# Fitting a helical minibinder to a MerR family transcriptional regulator

A surface that mixes hydrophobic side chains with carboxylates sets a binder two chemical tasks: covering the nonpolar patches, and leaving the acidic groups with either water or a polar partner. This site on a MerR family transcriptional regulator, formed mostly by helices, posed that problem for an 83-residue minibinder. All structures and binding outcomes described here were computed, not measured.

Target sequence: MTPDTSFLLIGALANQANTTKDTVRHYEQLGLLKSRKRQAGSRLYTEFHPECIERIELIKSAQAIGFTLTEIKDSLNDYYDGLLDIGEQLNMTEKKLEQVKKQQANINRMVELLTQRIDILKHMKIDHSSIPSVEDCQPSTTLSR

Starting binder: MTIEEAKERALREGLEALEEALERARRSGASRRRFRRLFLRFVFFVVRVLLIIEEGEENGESDEEIIEKIAKALRQFRFLMER

Co-folded model of the target and the binder:
């Protein structure tokens, strides 16, 4: 609800959207427009959200190309719902990224463990390629890195 | 960048996104209804870009404001075409 732009009566909407009241009623009955009921004395009036000016232009343009109102209703709702869903999709994608980072860390740890095992096995195997003194380095025997 | 250049870029890139989505639908054996729905999303995008420009100029918005709204509409359209 945007208090800066008042909801429109059917005549004002029809005029601003360059269409007829009958067309606005038809679209509203089909669930293509955003509206509300308002009590004024003993009468109920339908008021229309200002976004209906855009909705009507989208509907008219799609009809001119040959889309049915049923196709337009489904796609129009998907269109606006999809825009609202962007935040939820961001949240889910961030959670998936965390999961993938966890898997990457596990793989890196496995590489470290295999590297240490190879070093252990190499030291159990006698090798004659060179005879350095014993003090240059020591094999890593710790698990944590 | 001008408003006209931003419009032309957005329409070109939007058309590329449509073509990619139609190819994915073709490869998956999609129905005619799916192709029509994808095209309808593109129609909505084009109309919105044109409305952004018309309303921005009528309201005295700066070129930068209008261009940013066009870029946002393209990003939203690309997101919707991935669904």
């Amino acid at each position: 609800m945007t208090p800066d732009t008042s909801f429109l009566l059917i005549g004002a909407l029809a005029n601003q959207a360059n269409t007829t009241k009958d067309t606005v009623r038809h679209y509203e009955q089909l669930g293509l427009l955003k509206s509300r009921k308002r009590q004024a004395g003993s009468r109920l009036y339908t008021e229309f959200h200002p976004e209906c000016i855009e909705r009507i232009e989208l509907i008219k343009s799609a009809q001119a190309i040959g889309f049915t109102l049923t196709e337009i209703k489904d796609s129009l709702n998907d269109y606006y719902d999809g825009l609202l869903d962007i935040g939820e999709q961001l949240n889910m994608t961030e959670k998936k990224l965390e999961q993938v980072k966890k898997q990457q860390a596990n793989i890196n740890r496995m590489v470290e463990l295999l590297t240490q095992r190879i070093d252990i096995l190499k030291h159990m195997k006698i090798d004659h390629s060179s005879i350095p003194s014993v003090e240059d380095c020591q094999p890593s025997t710790t698990l944590s890195r | 960048m001008t408003i006209e250049e931003a419009k032309e870029r957005a329409l070109r890139e939007g058309l590329e996104a449509l073509e990619e989505a139609l190819e994915r639908a073709r490869r998956s054996g999609a129905s005619r209804r799916r192709f029509r729905r994808l095209f309808l999303r593109f129609v909505f995008f084009v109309v919105r870009v044109l409305l952004i420009i018309e309303e921005g100029e009528e309201n005295g918005e700066s070129d930068e404001e209008i261009i940013e709204k066009i870029a946002k509409a393209l990003r939203q359209f690309r997101f919707l075409m991935e669904r």

In the starting model, the binder's helix 2 laid F39, L40, V43, F44 and V47 across a patch that included target L58, I65, F67, I72, L76 and Y79. At either end, binder R36 and R48 paired with target glutamates. Helix 3 added Q76, F79 and L80 alongside. Each candidate carried one mutation of the running best and was compared with it.

## R41V

When R41V was applied to the binder, predicted binding went up. On helix 2, R41 had only grazed target D78, whereas valine settled against target Y79. A compact nonpolar group beside an aromatic ring was plausibly worth more than a long, loosely engaged charge. Although binder F79 lost its contact with target Q89, R41V was carried forward.

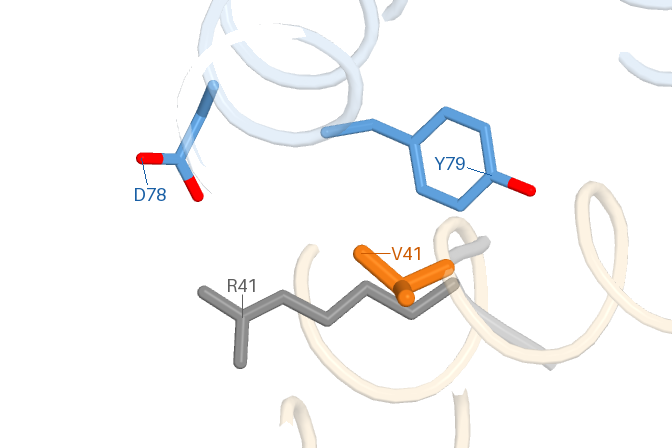
R41V beside target D78 and Y79, with the old side chain gray, the new one orange and target residues blue. The close-ups each come from a single predicted structure, whose polar contacts are dashed; the text counts only contacts that most of the models share.

## R48W

The computed verdict on R48W was greatly reduced binding. From helix 2, R48 had formed a salt bridge with target E54 while both hydrogen bonding to and resting against target Y79. The candidate could not be placed reliably on the target, probably because a bulky, neutral indole cannot replace that charge pair. R48 stayed.

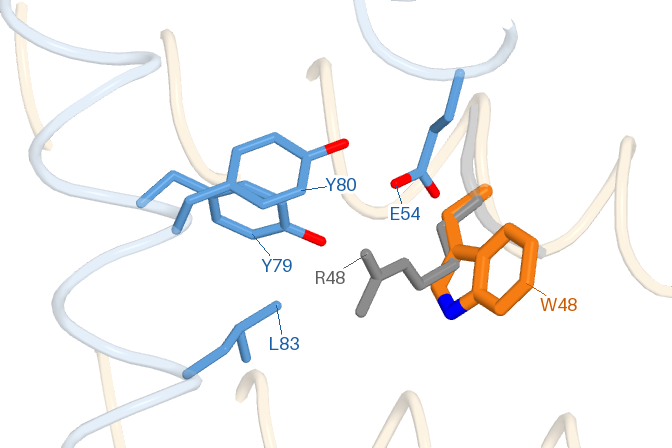
R48W laid onto the earlier design's pose, near target E54, Y79, Y80 and L83.

## R37H

In the R37H variant, modelled recognition of the target was far poorer. R37, on helix 2, had made only glancing contact with target S75 and D78, yet histidine left the candidate without a dependable binding mode. Those faint contacts did not explain so large a loss. The mutation was set aside.

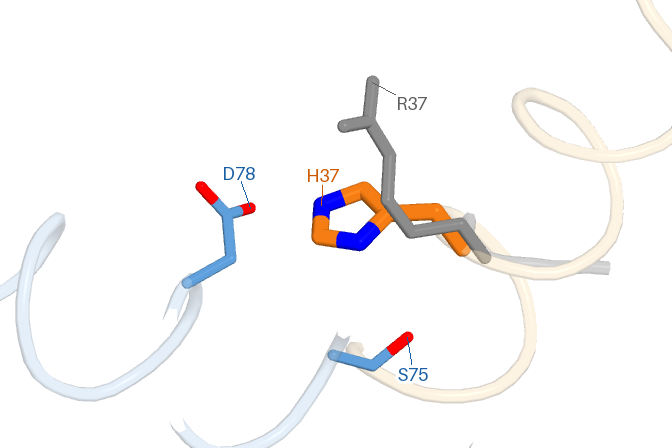
R37H superimposed on the earlier design's pose, with target S75 and D78.

## R36K

R36K was predicted to make a much looser binder than the running best. R36, on helix 2, had lain against target F67 and formed a salt bridge with target E71. Lysine preserved the charge, but no convincing complex emerged. Arginine's longer reach and flat guanidinium group may have been needed to serve both neighbours, and it was retained.

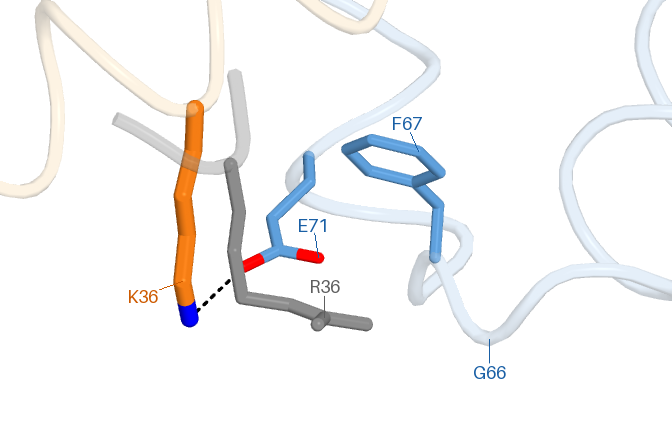
R36K with target G66, F67 and E71.

## L51I

The L51I mutation left predicted affinity for the target about unchanged. Both leucine and isoleucine at this helix 2 position leaned on target E57, suggesting that the contact was insensitive to where the side chain branched. With nothing gained, the running best kept L51.

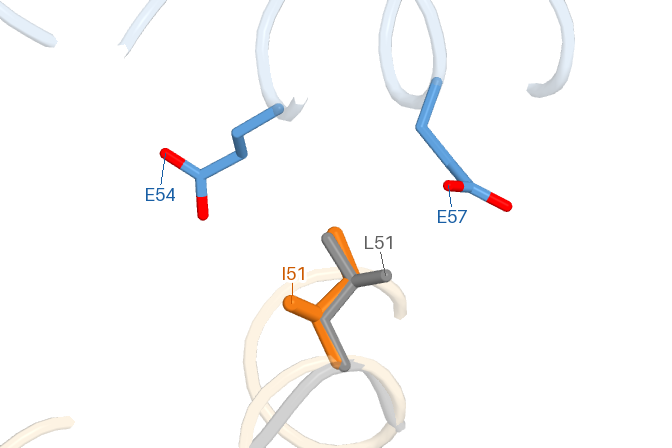
L51I next to target E54 and E57.

## E55R

For the E55R variant, computed binding showed a gain over the running best. Binder E55, on helix 2, had no persistent target contact, and arginine only brushed target I53 and E54. The likely benefit was electrostatic, since replacing a negative charge with a positive one near an acidic surface can help without a fixed salt bridge. The running best became R41V+E55R.

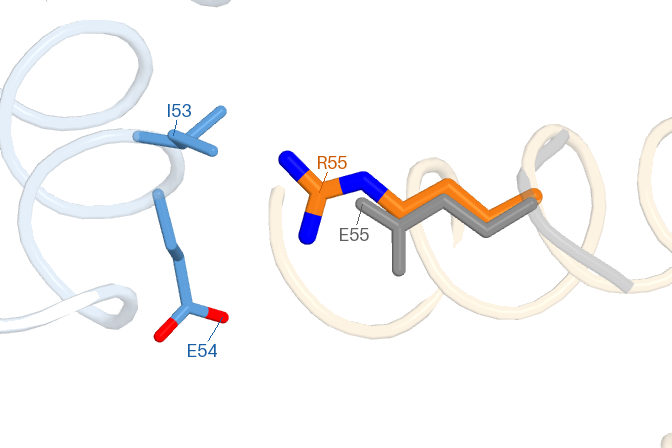
E55R with target I53 and E54.

## L40Q

With L40Q applied, predicted binding fell sharply. L40 had nestled among target F67, I72 and S75 from the middle of helix 2, and the glutamine candidate found no trustworthy placement. Burying an amide in this largely nonpolar spot would presumably strip away its water without supplying enough hydrogen bonds in return. Leucine remained.

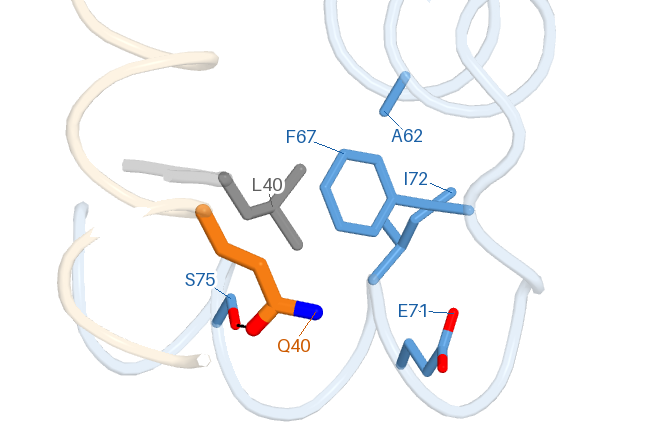
L40Q among target A62, F67, E71, I72 and S75.

## F44Y

The modelled verdict on F44Y was essentially unchanged binding. F44, on helix 2, had sat against target L58, S75, L76 and Y79. Tyrosine kept those contacts and added hydrogen bonds to target S75 and the backbone of target I72. New hydrogen bonds need not bring a net gain, and these may only have repaid the cost of taking the hydroxyl out of water. F44 was kept.

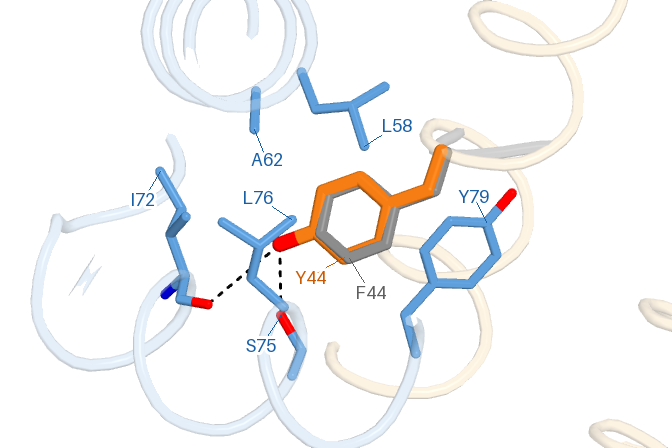
F44Y surrounded by target L58, I72, S75, L76 and Y79.

## F79I

In the F79I variant, predicted recognition of the target was poorer. Binder F79 had reached from helix 3 to target I86, but isoleucine held no lasting contact. Hydrophobicity alone seemed insufficient when the side chain was shorter, and the mutation was dropped.

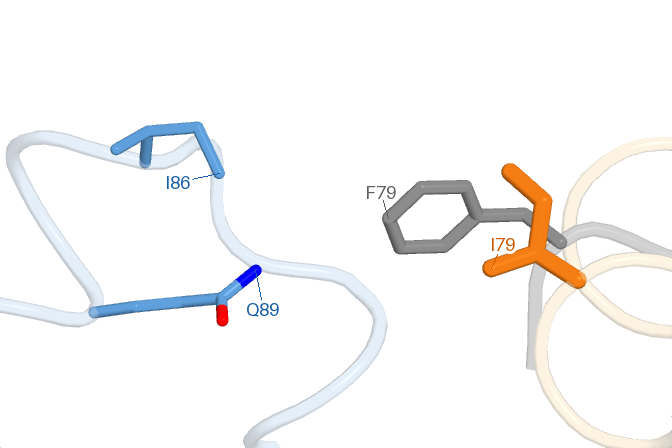
F79I near target I86 and Q89.

## R48K

R48K was expected to loosen binding greatly relative to the running best. In place of arginine's salt bridge to target E54 and its hydrogen bond and packing with target Y79, lysine gave no well-defined complex. Together with R48W, this suggested that neither bulk nor charge sufficed, and that the guanidinium's geometry mattered. R48 again stayed.

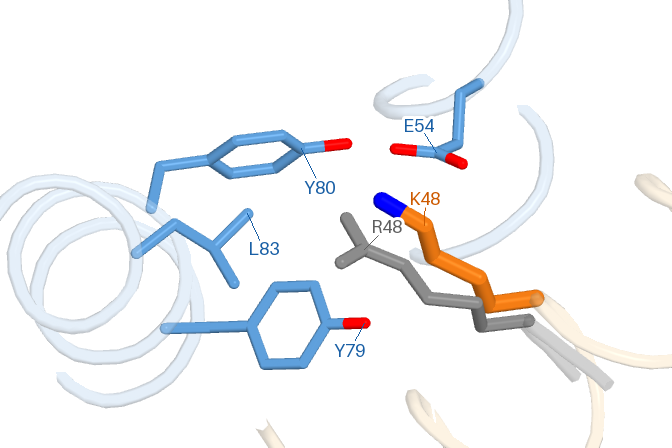
R48K with target E54, Y79, Y80 and L83.

## E54R

The E54R mutation boosted predicted affinity for the target. The binder's own E54, on helix 2, had made no steady contact, and its replacement just skimmed target E57. As at neighbouring position 55, a better charge match with the target's glutamates was the likely reason. The running best became R41V+E54R+E55R.

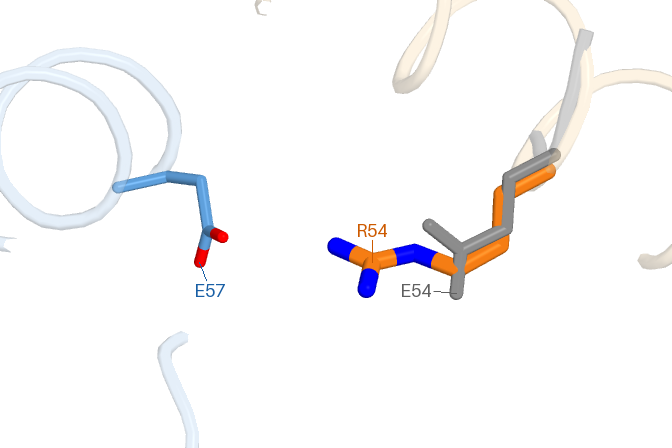
Binder mutation E54R beside target E57.

## F79R

For the F79R variant, computed binding showed a loss relative to the running best. In that design, binder F79 touched both target I86 and Q89. Arginine traded this packing for a hydrogen bond to the backbone of target G82, and the binder's terminal R83 lost its salt bridge with target D78. The new bond apparently did not cover those losses, so F79 stayed.

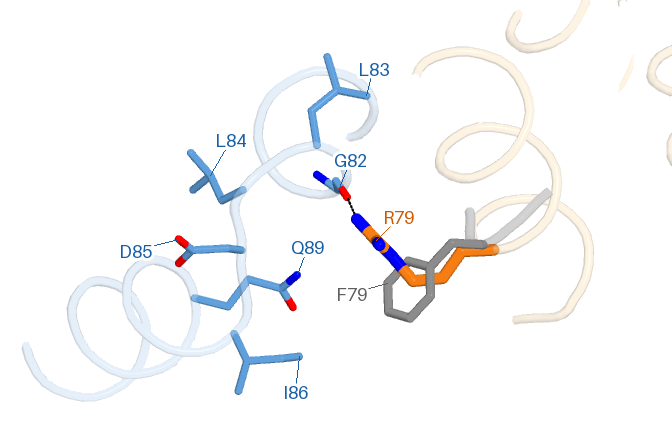
F79R with target G82, L83, D85, I86 and Q89.

## F79D

When F79D was applied, predicted binding dropped steeply. Aspartate gave up the packing on target I86 and Q89 without forming a stable contact, and the bridge from binder R83 to target D78 again disappeared. A short, negative side chain near target D85 may have added repulsion to the lost packing. The candidate was discarded.

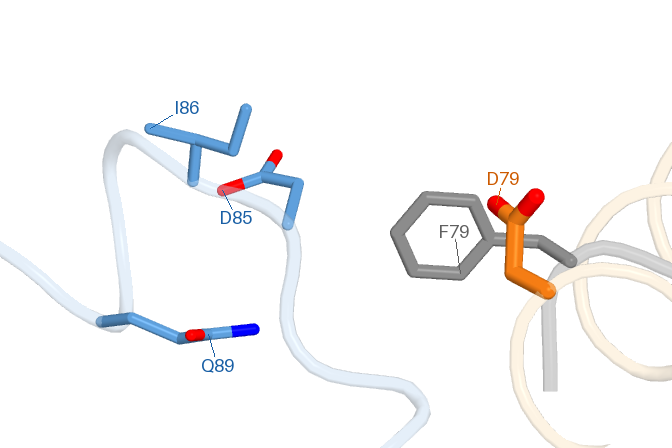
F79D near target D85, I86 and Q89.

## R55E

The computed verdict on R55E was severely reduced binding. Restoring the original glutamate removed arginine's light contact with target I53 and E54 and returned a negative charge to an acidic neighbourhood. The direction fitted the electrostatic reading of E55R, although such slight contacts did not account for the size of the loss. R55 was retained.

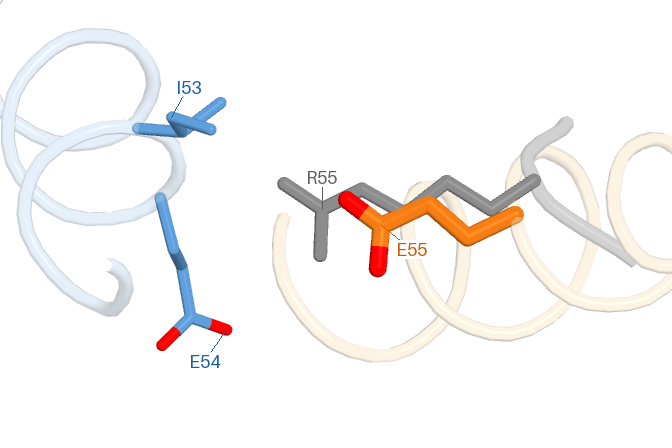
R55E with target I53 and E54.

## R37H on R41V+E54R+E55R

In this R37H variant, modelled recognition of the target was better. Where arginine had only skirted target S75 and D78, histidine hydrogen bonded to and fitted against both, as a compact polar ring can do at close range.

The same mutation had fared very badly before E54R+E55R was present. Those arginines may have steadied the complex enough for histidine to settle, but the contacts did not establish why the outcome reversed. This time R37H was carried forward.

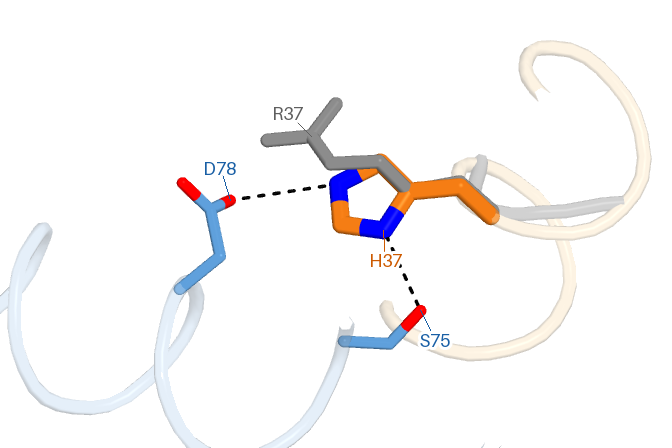
R37H beside target S75 and D78.

## R55Q

R55Q was predicted to make a far looser binder than the running best. Arginine had only lightly touched target I53 and E54, yet the glutamine candidate had no reliable bound arrangement. Because glutamine is neutral, this suggested that position 55 benefited from a positive charge, beyond simply being rid of a negative one. R55 stayed.

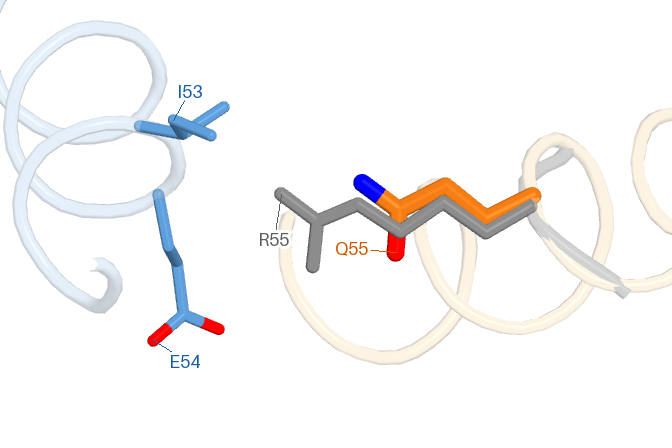
R55Q overlaid on the earlier design's pose, with target I53 and E54.

## R37H+R41V+E54R+E55R

The best design overall carried R37H+R41V+E54R+E55R, all on helix 2. It was predicted to bind far better than the starting binder, and its interface was modelled with confidence.

Final binder: MTIEEAKERALREGLEALEEALERARRSGASRRRFRHLFLVFVFFVVRVLLIIRRGEENGESDEEIIEKIAKALRQFRFLMER

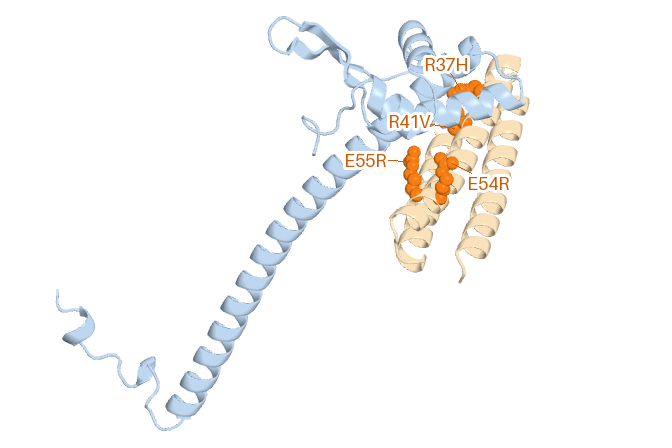
The final complex, with the target pale blue, the binder pale orange and the mutated side chains as orange spheres.

## What this target wanted from a binder

The predictions favored a nonpolar centre on helix 2: leucine at 40 against target F67 and I72, valine at 41 against target Y79, and phenylalanine or tyrosine at 44. Binder F39, V43 and V47 extended that surface but were never varied, while position 51 accepted leucine or isoleucine. On helix 3, phenylalanine at 79 reached target I86 and outperformed every replacement tried.

Around that centre, the predictions favored arginine facing the target's acids. Binder R36 and R48 each combined a salt bridge, to target E71 and E54 respectively, with an aromatic contact, while R54 and R55 supplied positive charge at the edge. Histidine at 37 suited target S75 and D78, but only in the design that already carried E54R+E55R.

The changes to avoid, by these predictions, were lysine at 36 or 48, tryptophan at 48, a polar amide at 40, a shorter or charged side chain at 79, and loss of the positive charge at 55.